# Side-chain changes in a nanobody against ribosomal protein bL21

The target was the bacterial large ribosomal subunit protein bL21.

Target sequence: MFAVIKTGGKQYSVAAEDTITVMSLAGEPGDKITFEDVLMLVGDNDTKFGAPFVSGASVTGEIVAHSRGPKVIAFKKRRRQNSKRKRGHRQDLTTVKITGLNAG

Starting nanobody, numbered sequentially along the chain: QVQLVESGGGLVQAGGSLRLSCAASGFTDDGQLTAWFRRAPGKEREFVAAIRLLRGKTYYTDSVKGRFTISRDHAKNTVSLQMNSLRPEDTAVYYCARLDGAVIGYSESFYAYWGQGTRVTVSA

In silico complex, binder last:
């Protein structure tokens, strides 16, 4: 069984015991959470598709850690006096262990 | 500017019923989750029940399933908690809280907006 969830504007294909990294969520490591926005749920005998979300479905998880994404240096051609405007771009992220998939 | 106000707390005998209400103002959309938490003397706040305002989906902690019902009144922008078959262990201050986003958190650290609380006492 696997599900496709939507969180932070992105989609993730998940099964139980998977670890995913998503856009920042509230909470602390060890906290339990539930993802409500399930786009698709693929079981042994059927596939449920959401319109846009599968009614009654949910995906449970546990927060593992918070982190920042890879640093990406934005480089722009600038006048010489602006050299100190070199900046990295990072996203606040949350790592979640998937603990269960619920069909509803 | 945002505000949550609980009401309906009081003293009731075991086996009795109470209905709590949470009135909200200053919030800009209906996509929010409204949850009830409670704090018994000497304990931290624990999750009781929640409702996703737009979709109407409900969630309950195991100890209240079948006894408590959370519901929403769209016209009054209120959320109610109907508490039936009350037990002395339900004695607590009950708080409503709101969470923006599609993820449901079961600890108080997920919620940014809180009411003042309403006291419920269940006598033996």
């Amino acid at each position: 069984m696997f599900a496709v969830i939507k969180t932070g504007g992105k989609q993730y294909s998940v099964a139980a015991e998977d670890t995913i990294t998503v856009m920042s969520l509230a909470g602390e490591p060890g906290d339990k959470i539930t993802f409500e926005d399930v786009l698709m749920l693929v079981g042994d005998n059927d596939t449920k598709f959401g319109a846009p979300f599968v009614s009654g479905a949910s995906v449970t998880g546990e927060i593992v850690a918070h982190s920042r994404g890879p640093k990406v240096i934005a480089f722009k051609k600038r006048r010489r006096q602006n050299s100190k405007r070199k900046r990295g771009h990072r996203q606040d992220l949350t790592t979640v262990k998937i603990t269960g998939l619920n069909a509803g | 500017q945002v505000q949550l106000v609980e009401s309906g707390g009081g003293l009731v005998q075991a086996g009795g019923s109470l209905r709590l209400s949470c009135a909200a103002s200053g919030f800009t959309d209906d996509g929010q989750l409204t949850a009830w938490f409670r704090r018994a003397p000497g304990k931290e706040r624990e999750f009781v029940a929640a409702i996703r305002l737009l979709r109407g989906k409900t969630y309950y902690t195991d100890s209240v399933k079948g006894r408590f019902t959370i519901s929403r009144d769209h016209a009054k922008n209120t959320v109610s908690l109907q508490m039936n078959s009350l037990r002395p262990e339900d004695t607590a201050v009950y708080y409503c809280a709101r969470l923006d986003g599609a993820v449901i958190g079961y600890s108080e650290s997920f919620y940014a907006y809180w009411g003042q609380g309403t006291r419920v006492t269940v006598s033996a």

All structures and binding changes here came from computational predictions, not measurements.

## Step 1: R52K

Introducing R52K into the binder sharply lowered its predicted affinity. Arg52, in CDR2, had rested against the target's Glu36 and formed a salt bridge with it, whereas the lysine variant could not be placed reliably. Lysine keeps the charge, so arginine's reach and broad guanidinium group probably mattered too. The starting design remained the reference, the best design so far.

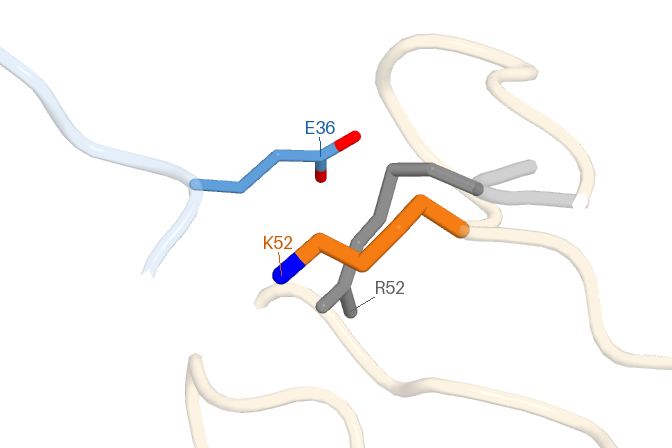
R52K beside target Glu36, with the old side chain in gray, the new one in orange and the target in blue. Dashes in these pictures mark polar contacts in a single prediction; the text goes by what most predictions agree on, which may be fewer bonds.

## Step 2: G105E

With G105E, the binder was predicted to bind much less avidly. Gly105 in CDR3 had only grazed target Lys32. Glutamate might seem a natural partner for that lysine, but no dependable binding arrangement emerged. The loop may have needed glycine's small size or backbone freedom.

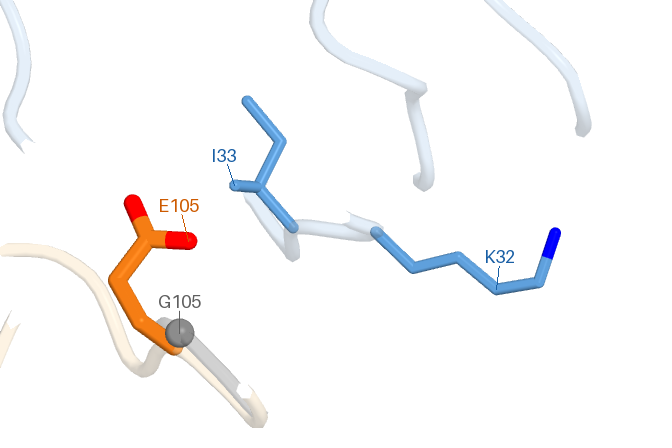
G105E laid onto the earlier design's pose, near target Lys32 and Ile33.

## Step 3: A102K and I104V

The computed change for A102K with I104V, both in CDR3, was an increase in affinity, and this variant became the reference. Binder Ala102 had made a backbone hydrogen bond with target Glu36 and leaned on Asp37, while Lys102 hardly reached either. Binder Val104 preserved isoleucine's backbone bond to target Thr34 and its packing against Thr34 and Glu36. Nearby, binder Val103 lost contact with target Ile33. These contacts did not explain the gain, and this step alone could not assign it to either mutation.

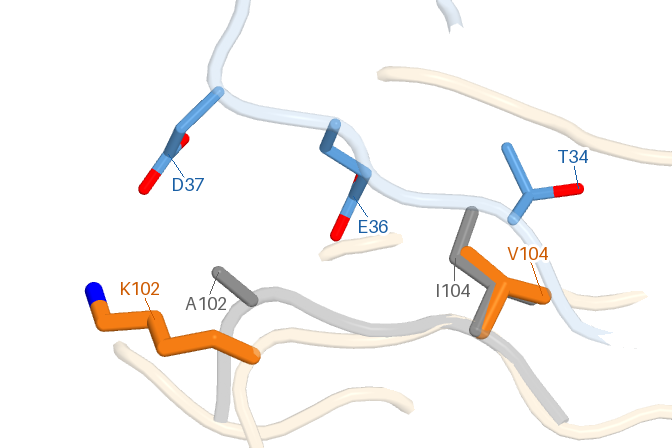
A102K and I104V with target Thr34, Glu36 and Asp37.

## Step 4: Y59T

Swapping in Y59T left a far weaker binder in the prediction. Tyr59 in CDR2 had both hydrogen-bonded to target Glu36 and packed against it, and threonine kept only the bond. Binder Lys57 gained contact with that glutamate, while binder Val104 lost its packing on target Thr34. A hydroxyl was apparently not enough without the aromatic ring.

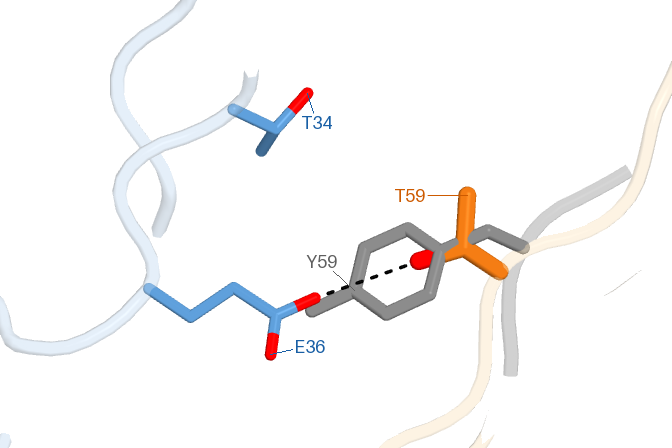
Y59T with target Thr34 and Glu36.

## Step 5: Y106R

Against the reference, the Y106R variant lost heavily on predicted affinity. Tyr106 in CDR3 had lain across the target's strand residues Lys32, Ile33 and Thr34, hydrogen-bonding to the last. Arginine merely brushed Lys32. A flexible, positive side chain was probably a poor substitute for a ring beside that lysine.

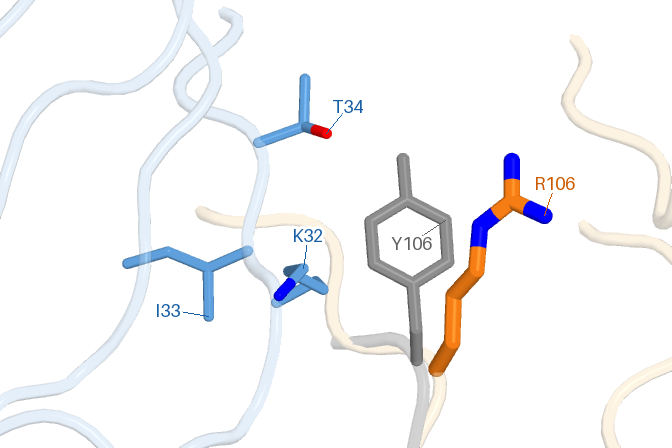
Y106R with target Lys32, Ile33 and Thr34.

## Step 6: V103N

Introducing V103N greatly reduced the modelled affinity. Val103 in CDR3 had nestled against target Leu25 and Phe35, and with asparagine the complex had no trustworthy pose. Burying an amide against these hydrophobic side chains would likely cost it its water without supplying new hydrogen-bond partners.

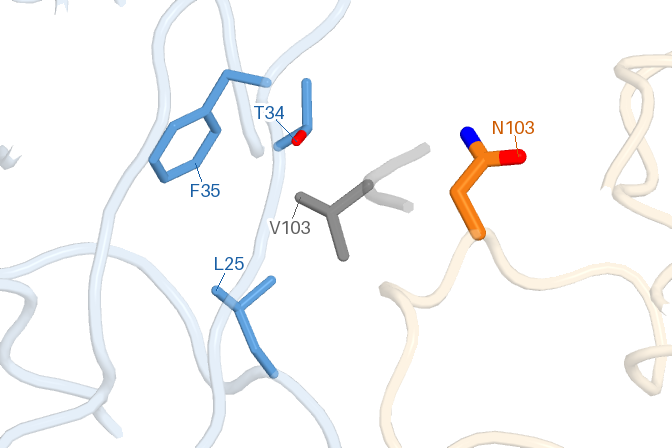
V103N laid onto the earlier design's pose, near target Leu25, Thr34 and Phe35.

## Step 7: K102D

With K102D, the binder was expected to bind more avidly, and the mutation was carried forward. Binder Lys102 had only skimmed target Glu36 and Asp37. Aspartate instead sat against target Thr7 and hydrogen-bonded to both Thr7 and the backbone of Gly8. It also lay near the like-charged target Asp37, but the new bonds evidently outweighed any repulsion. Judging by charge alone would have missed this.

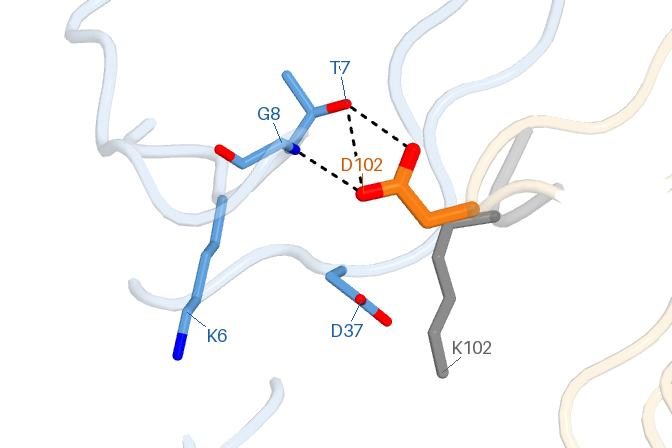
K102D with target Lys6, Thr7, Gly8 and Asp37.

## Step 8: R52K

For R52K, now made in the updated reference, the computed change was a large drop in affinity. Binder Lys52 touched target Glu36 but lacked arginine's salt bridge. Binder Arg55 and Lys57 gained packing on that glutamate as Tyr59 lost it, and Lys57 also lost its bond to the backbone of target Ala57. The extra packing seemingly could not replace the lost interactions.

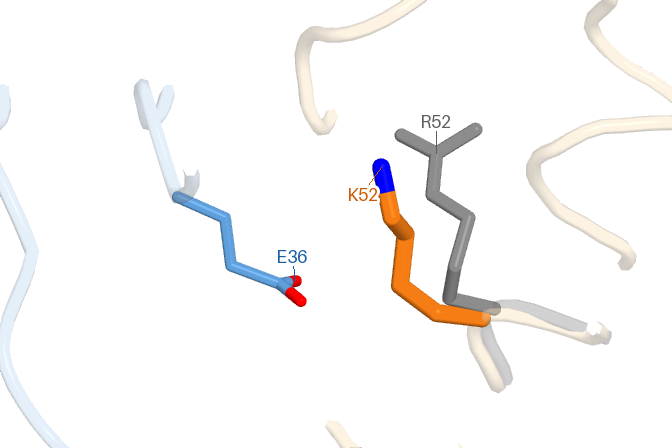
R52K next to target Glu36.

## Step 9: V104I

Swapping in V104I gave a weaker predicted binder. Isoleucine made the same contacts with target Thr34 and Glu36 as valine had. However, binder Lys57 lost its bond to the target's Ala57 backbone, and binder Tyr59 its packing on Glu36, so the extra carbon may have nudged the neighboring loop. This reversal suggested that valine had contributed in step 3, although the binder's position 102 had since changed.

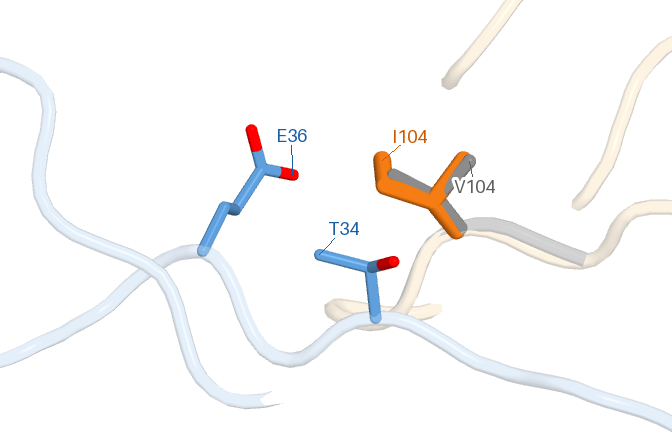
V104I with target Thr34 and Glu36.

## Step 10: S107G

Against the reference, S107G roughly tied on predicted affinity and was not kept. Ser107 in CDR3 had hydrogen-bonded to target Asp31, whereas glycine made only glancing contact with Asp31 and Lys32. Binder Tyr106 gained a backbone-to-backbone bond with target Lys32, which may have offset the loss.

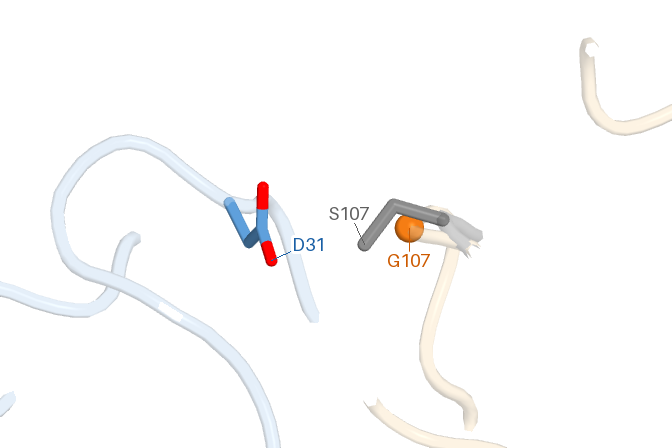
S107G beside target Asp31.

## Step 11: R52N and F110W

Introducing R52N and F110W together cut the predicted affinity severely. Binder Arg52 had supplied the salt bridge to target Glu36, and Phe110 in CDR3 had fitted against target Ala26, Gly27, Asp31, Ile33 and Ile63. The variant's placement was too uncertain to read contacts from. Asparagine cannot form a salt bridge and tryptophan may have been too bulky, but their effects could not be separated.

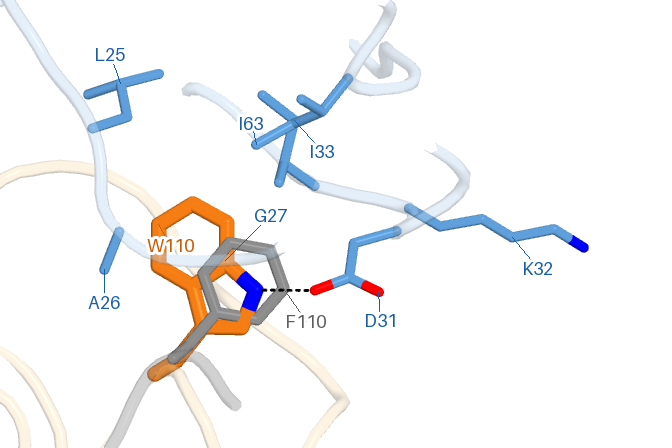
F110W among target residues including Ala26, Gly27, Asp31, Ile33 and Ile63.

## Step 12: K57R

With K57R, the binder was modelled as binding more tightly, making this the new reference. Lys57 in CDR2 had hydrogen-bonded to the backbone of target Ala57. Arginine bonded to the backbones of both Gly56 and Ala57 and also lay against Gly56. Its several hydrogen-bond donors probably suited this target loop, since they can engage neighboring carbonyls at once.

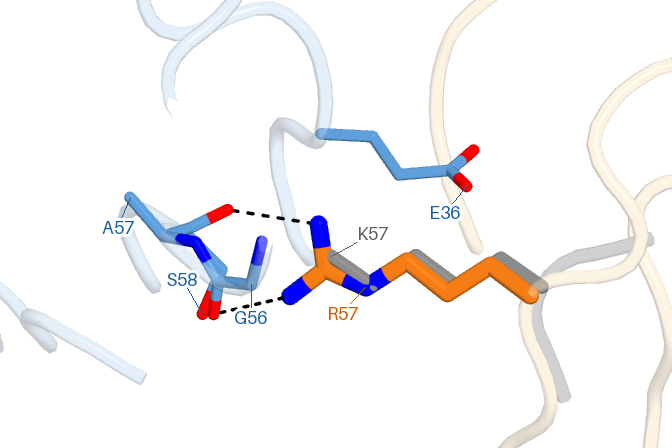
K57R with target Glu36, Gly56, Ala57 and Ser58.

## Step 13: L54G

The computed change in binding for L54G was essentially nil, so the reference stood. Neither leucine nor glycine at this CDR2 position held a lasting contact with the target, which likely explained the tolerance. Binder Arg52 gained packing against target Glu36 without evident benefit.

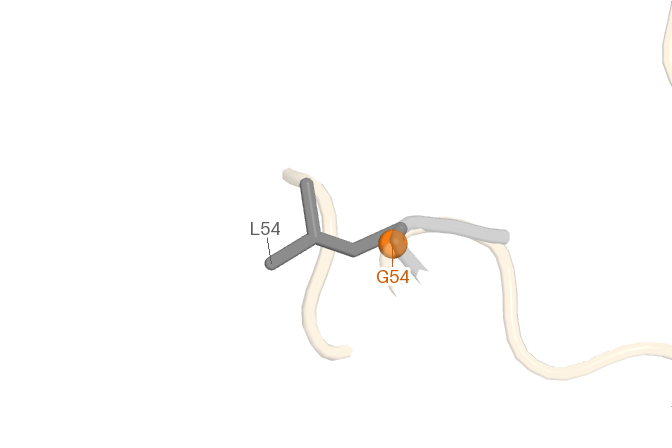
L54G, with no target residue close enough to be drawn.

## Step 14: G101S

Swapping in G101S left predicted binding about level with the reference, and it was not adopted. This CDR3 position had no consistent target contact before or after. Binder Arg52 gained packing on target Glu36 while binder Tyr59 and Val104 lost theirs, apparently with little net effect.

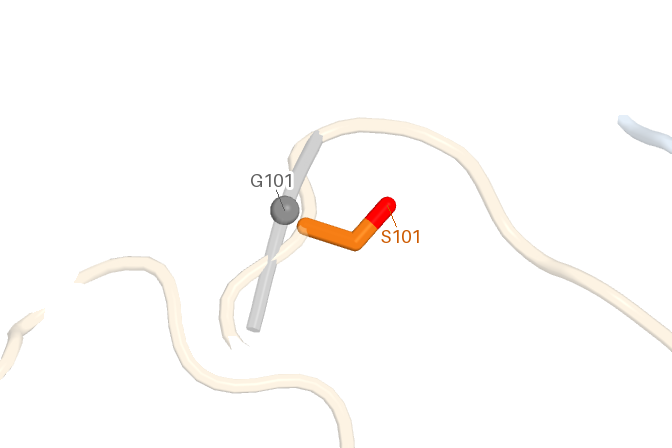
G101S, with no target residue within drawing distance.

## Step 15: Y106F

Against the reference, Y106F lost by a wide margin on modelled affinity. Without the hydroxyl, the binder's ring had no hydrogen bond to target Thr34, left Ile33 and scarcely met Lys32 or Thr34. The hydroxyl may therefore have anchored the whole ring. New salt bridges from binder Arg52 to target Asp37 and binder Arg57 to target Glu36 did not compensate, nor did a bond from binder Arg55 to that glutamate's backbone.

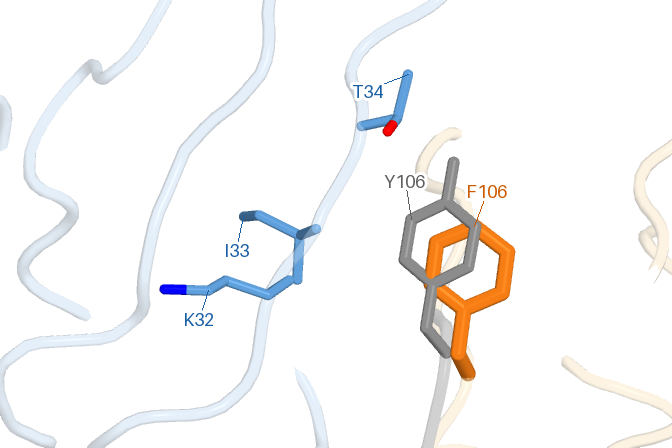
Y106F with target Lys32, Ile33 and Thr34.

## Step 16: S107G

Introducing S107G, this time into the binder carrying Arg57, kept the predicted affinity about the same. Once more the serine's bond to target Asp31 gave way to a backbone bond between binder Tyr106 and target Lys32. The reference retained serine.

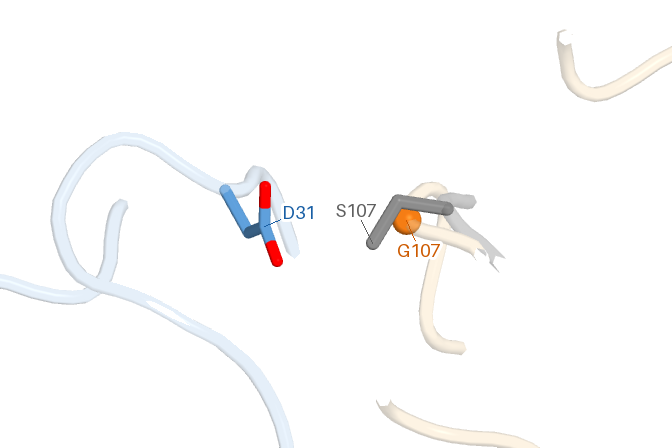
S107G near target Asp31.

## Step 17: D102R and V104L

With D102R and V104L, the binder was predicted to bind less avidly. Binder Arg102 formed a salt bridge with target Asp37 but gave up aspartate's contacts with Thr7 and Gly8. Binder Leu104 held on to target Thr34 but no longer packed on Glu36, while binder Val103 regained target Ile33. Either mutation could have been responsible, and the new charge pair was not enough to offset the losses.

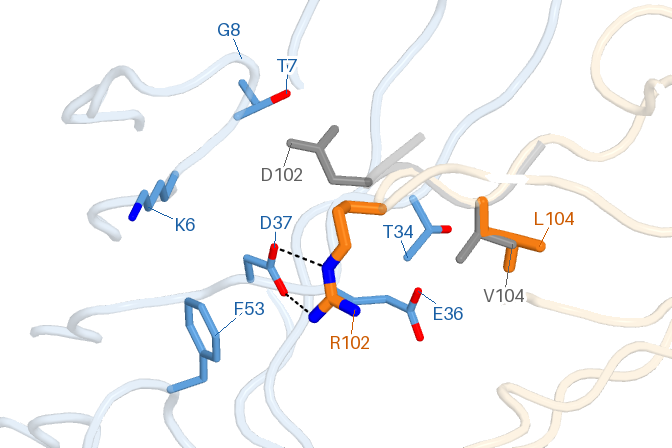
D102R and V104L with target residues including Thr7, Gly8, Thr34, Glu36 and Asp37.

## Step 18: Y59V and S109G

The computed change for Y59V with S109G was a steep fall in affinity. Binder Val59 hardly reached target Glu36, losing tyrosine's bond and packing. In CDR3, Gly109 lacked serine's hydrogen bond to target Asp31 and only grazed Ala26 and Gly27. The binder also shifted on the target. Step 4 made the missing tyrosine a plausible cause, but S109G was never tested alone.

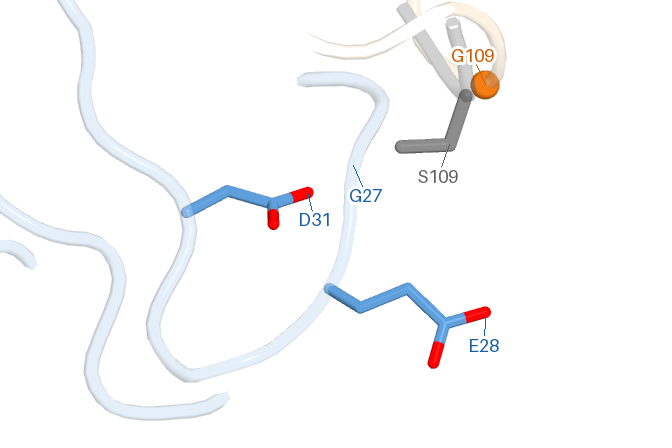
S109G with target Gly27, Glu28 and Asp31.

## Step 19: D102T and V104H

Swapping in D102T and V104H produced a much weaker predicted binder. Binder Thr102 leaned on target Asp37 instead of bonding to Thr7 and Gly8. Binder His104 kept its contacts with target Thr34 but lost Glu36, which binder Arg57 now touched. Binder Tyr106 also lost packing on target Ile33 and Thr34, suggesting that a disturbance from one or both mutations had spread along CDR3.

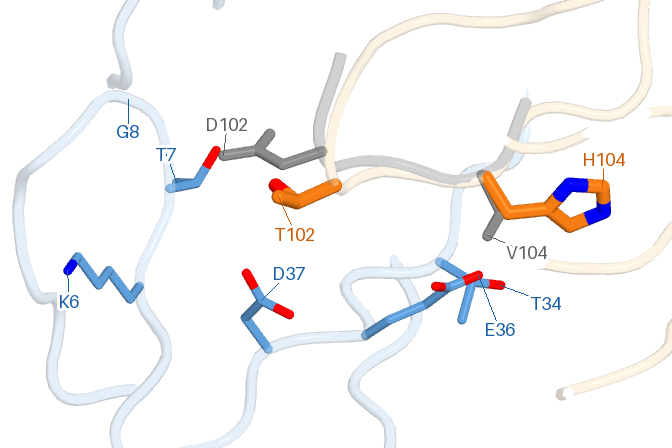
D102T and V104H with target residues including Thr7, Gly8, Thr34, Glu36 and Asp37.

## The final design

The best design overall was the reference from step 12. It carried K57R, A102D and I104V relative to the start, was predicted to bind far better, and had a confidently modelled interface.

Final sequence: QVQLVESGGGLVQAGGSLRLSCAASGFTDDGQLTAWFRRAPGKEREFVAAIRLLRGRTYYTDSVKGRFTISRDHAKNTVSLQMNSLRPEDTAVYYCARLDGDVVGYSESFYAYWGQGTRVTVSA

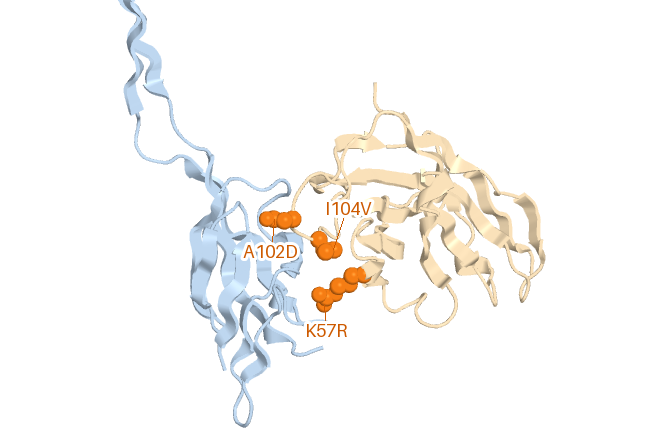
The final complex, with the target in pale blue, the binder in pale orange and the side chains that differ from the start as orange spheres.

## What this target wants from a binder

The predictions favored a CDR3 fitted closely along the target's strand from Lys32 to Phe35. On the binder, that meant a hydrophobic Val103, a compact Val104 bonded through its backbone, glycine at 105, and Tyr106 with both ring and hydroxyl. Binder Asp102, reaching target Thr7 and Gly8, was preferred to lysine despite the acidic neighborhood. Binder Phe110 covered the patch around target Ile33 and Ile63, and binder Ser109 bonded to target Asp31, though neither was varied alone.

In CDR2, the predictions favored Arg52 and Tyr59 to hold target Glu36, and binder Arg57 to engage the backbone of target Gly56 and Ala57. Binder Arg55, never mutated, added a salt bridge to target Asp37.

Binder positions 54, 101 and 107 tolerated the small residues tried. The changes to avoid, by these predictions, were a polar side chain at 103, glutamate at 105, extra bulk at 104, and replacement of Arg52, Tyr59 or Tyr106, even by mutations as conservative as R52K and Y106F.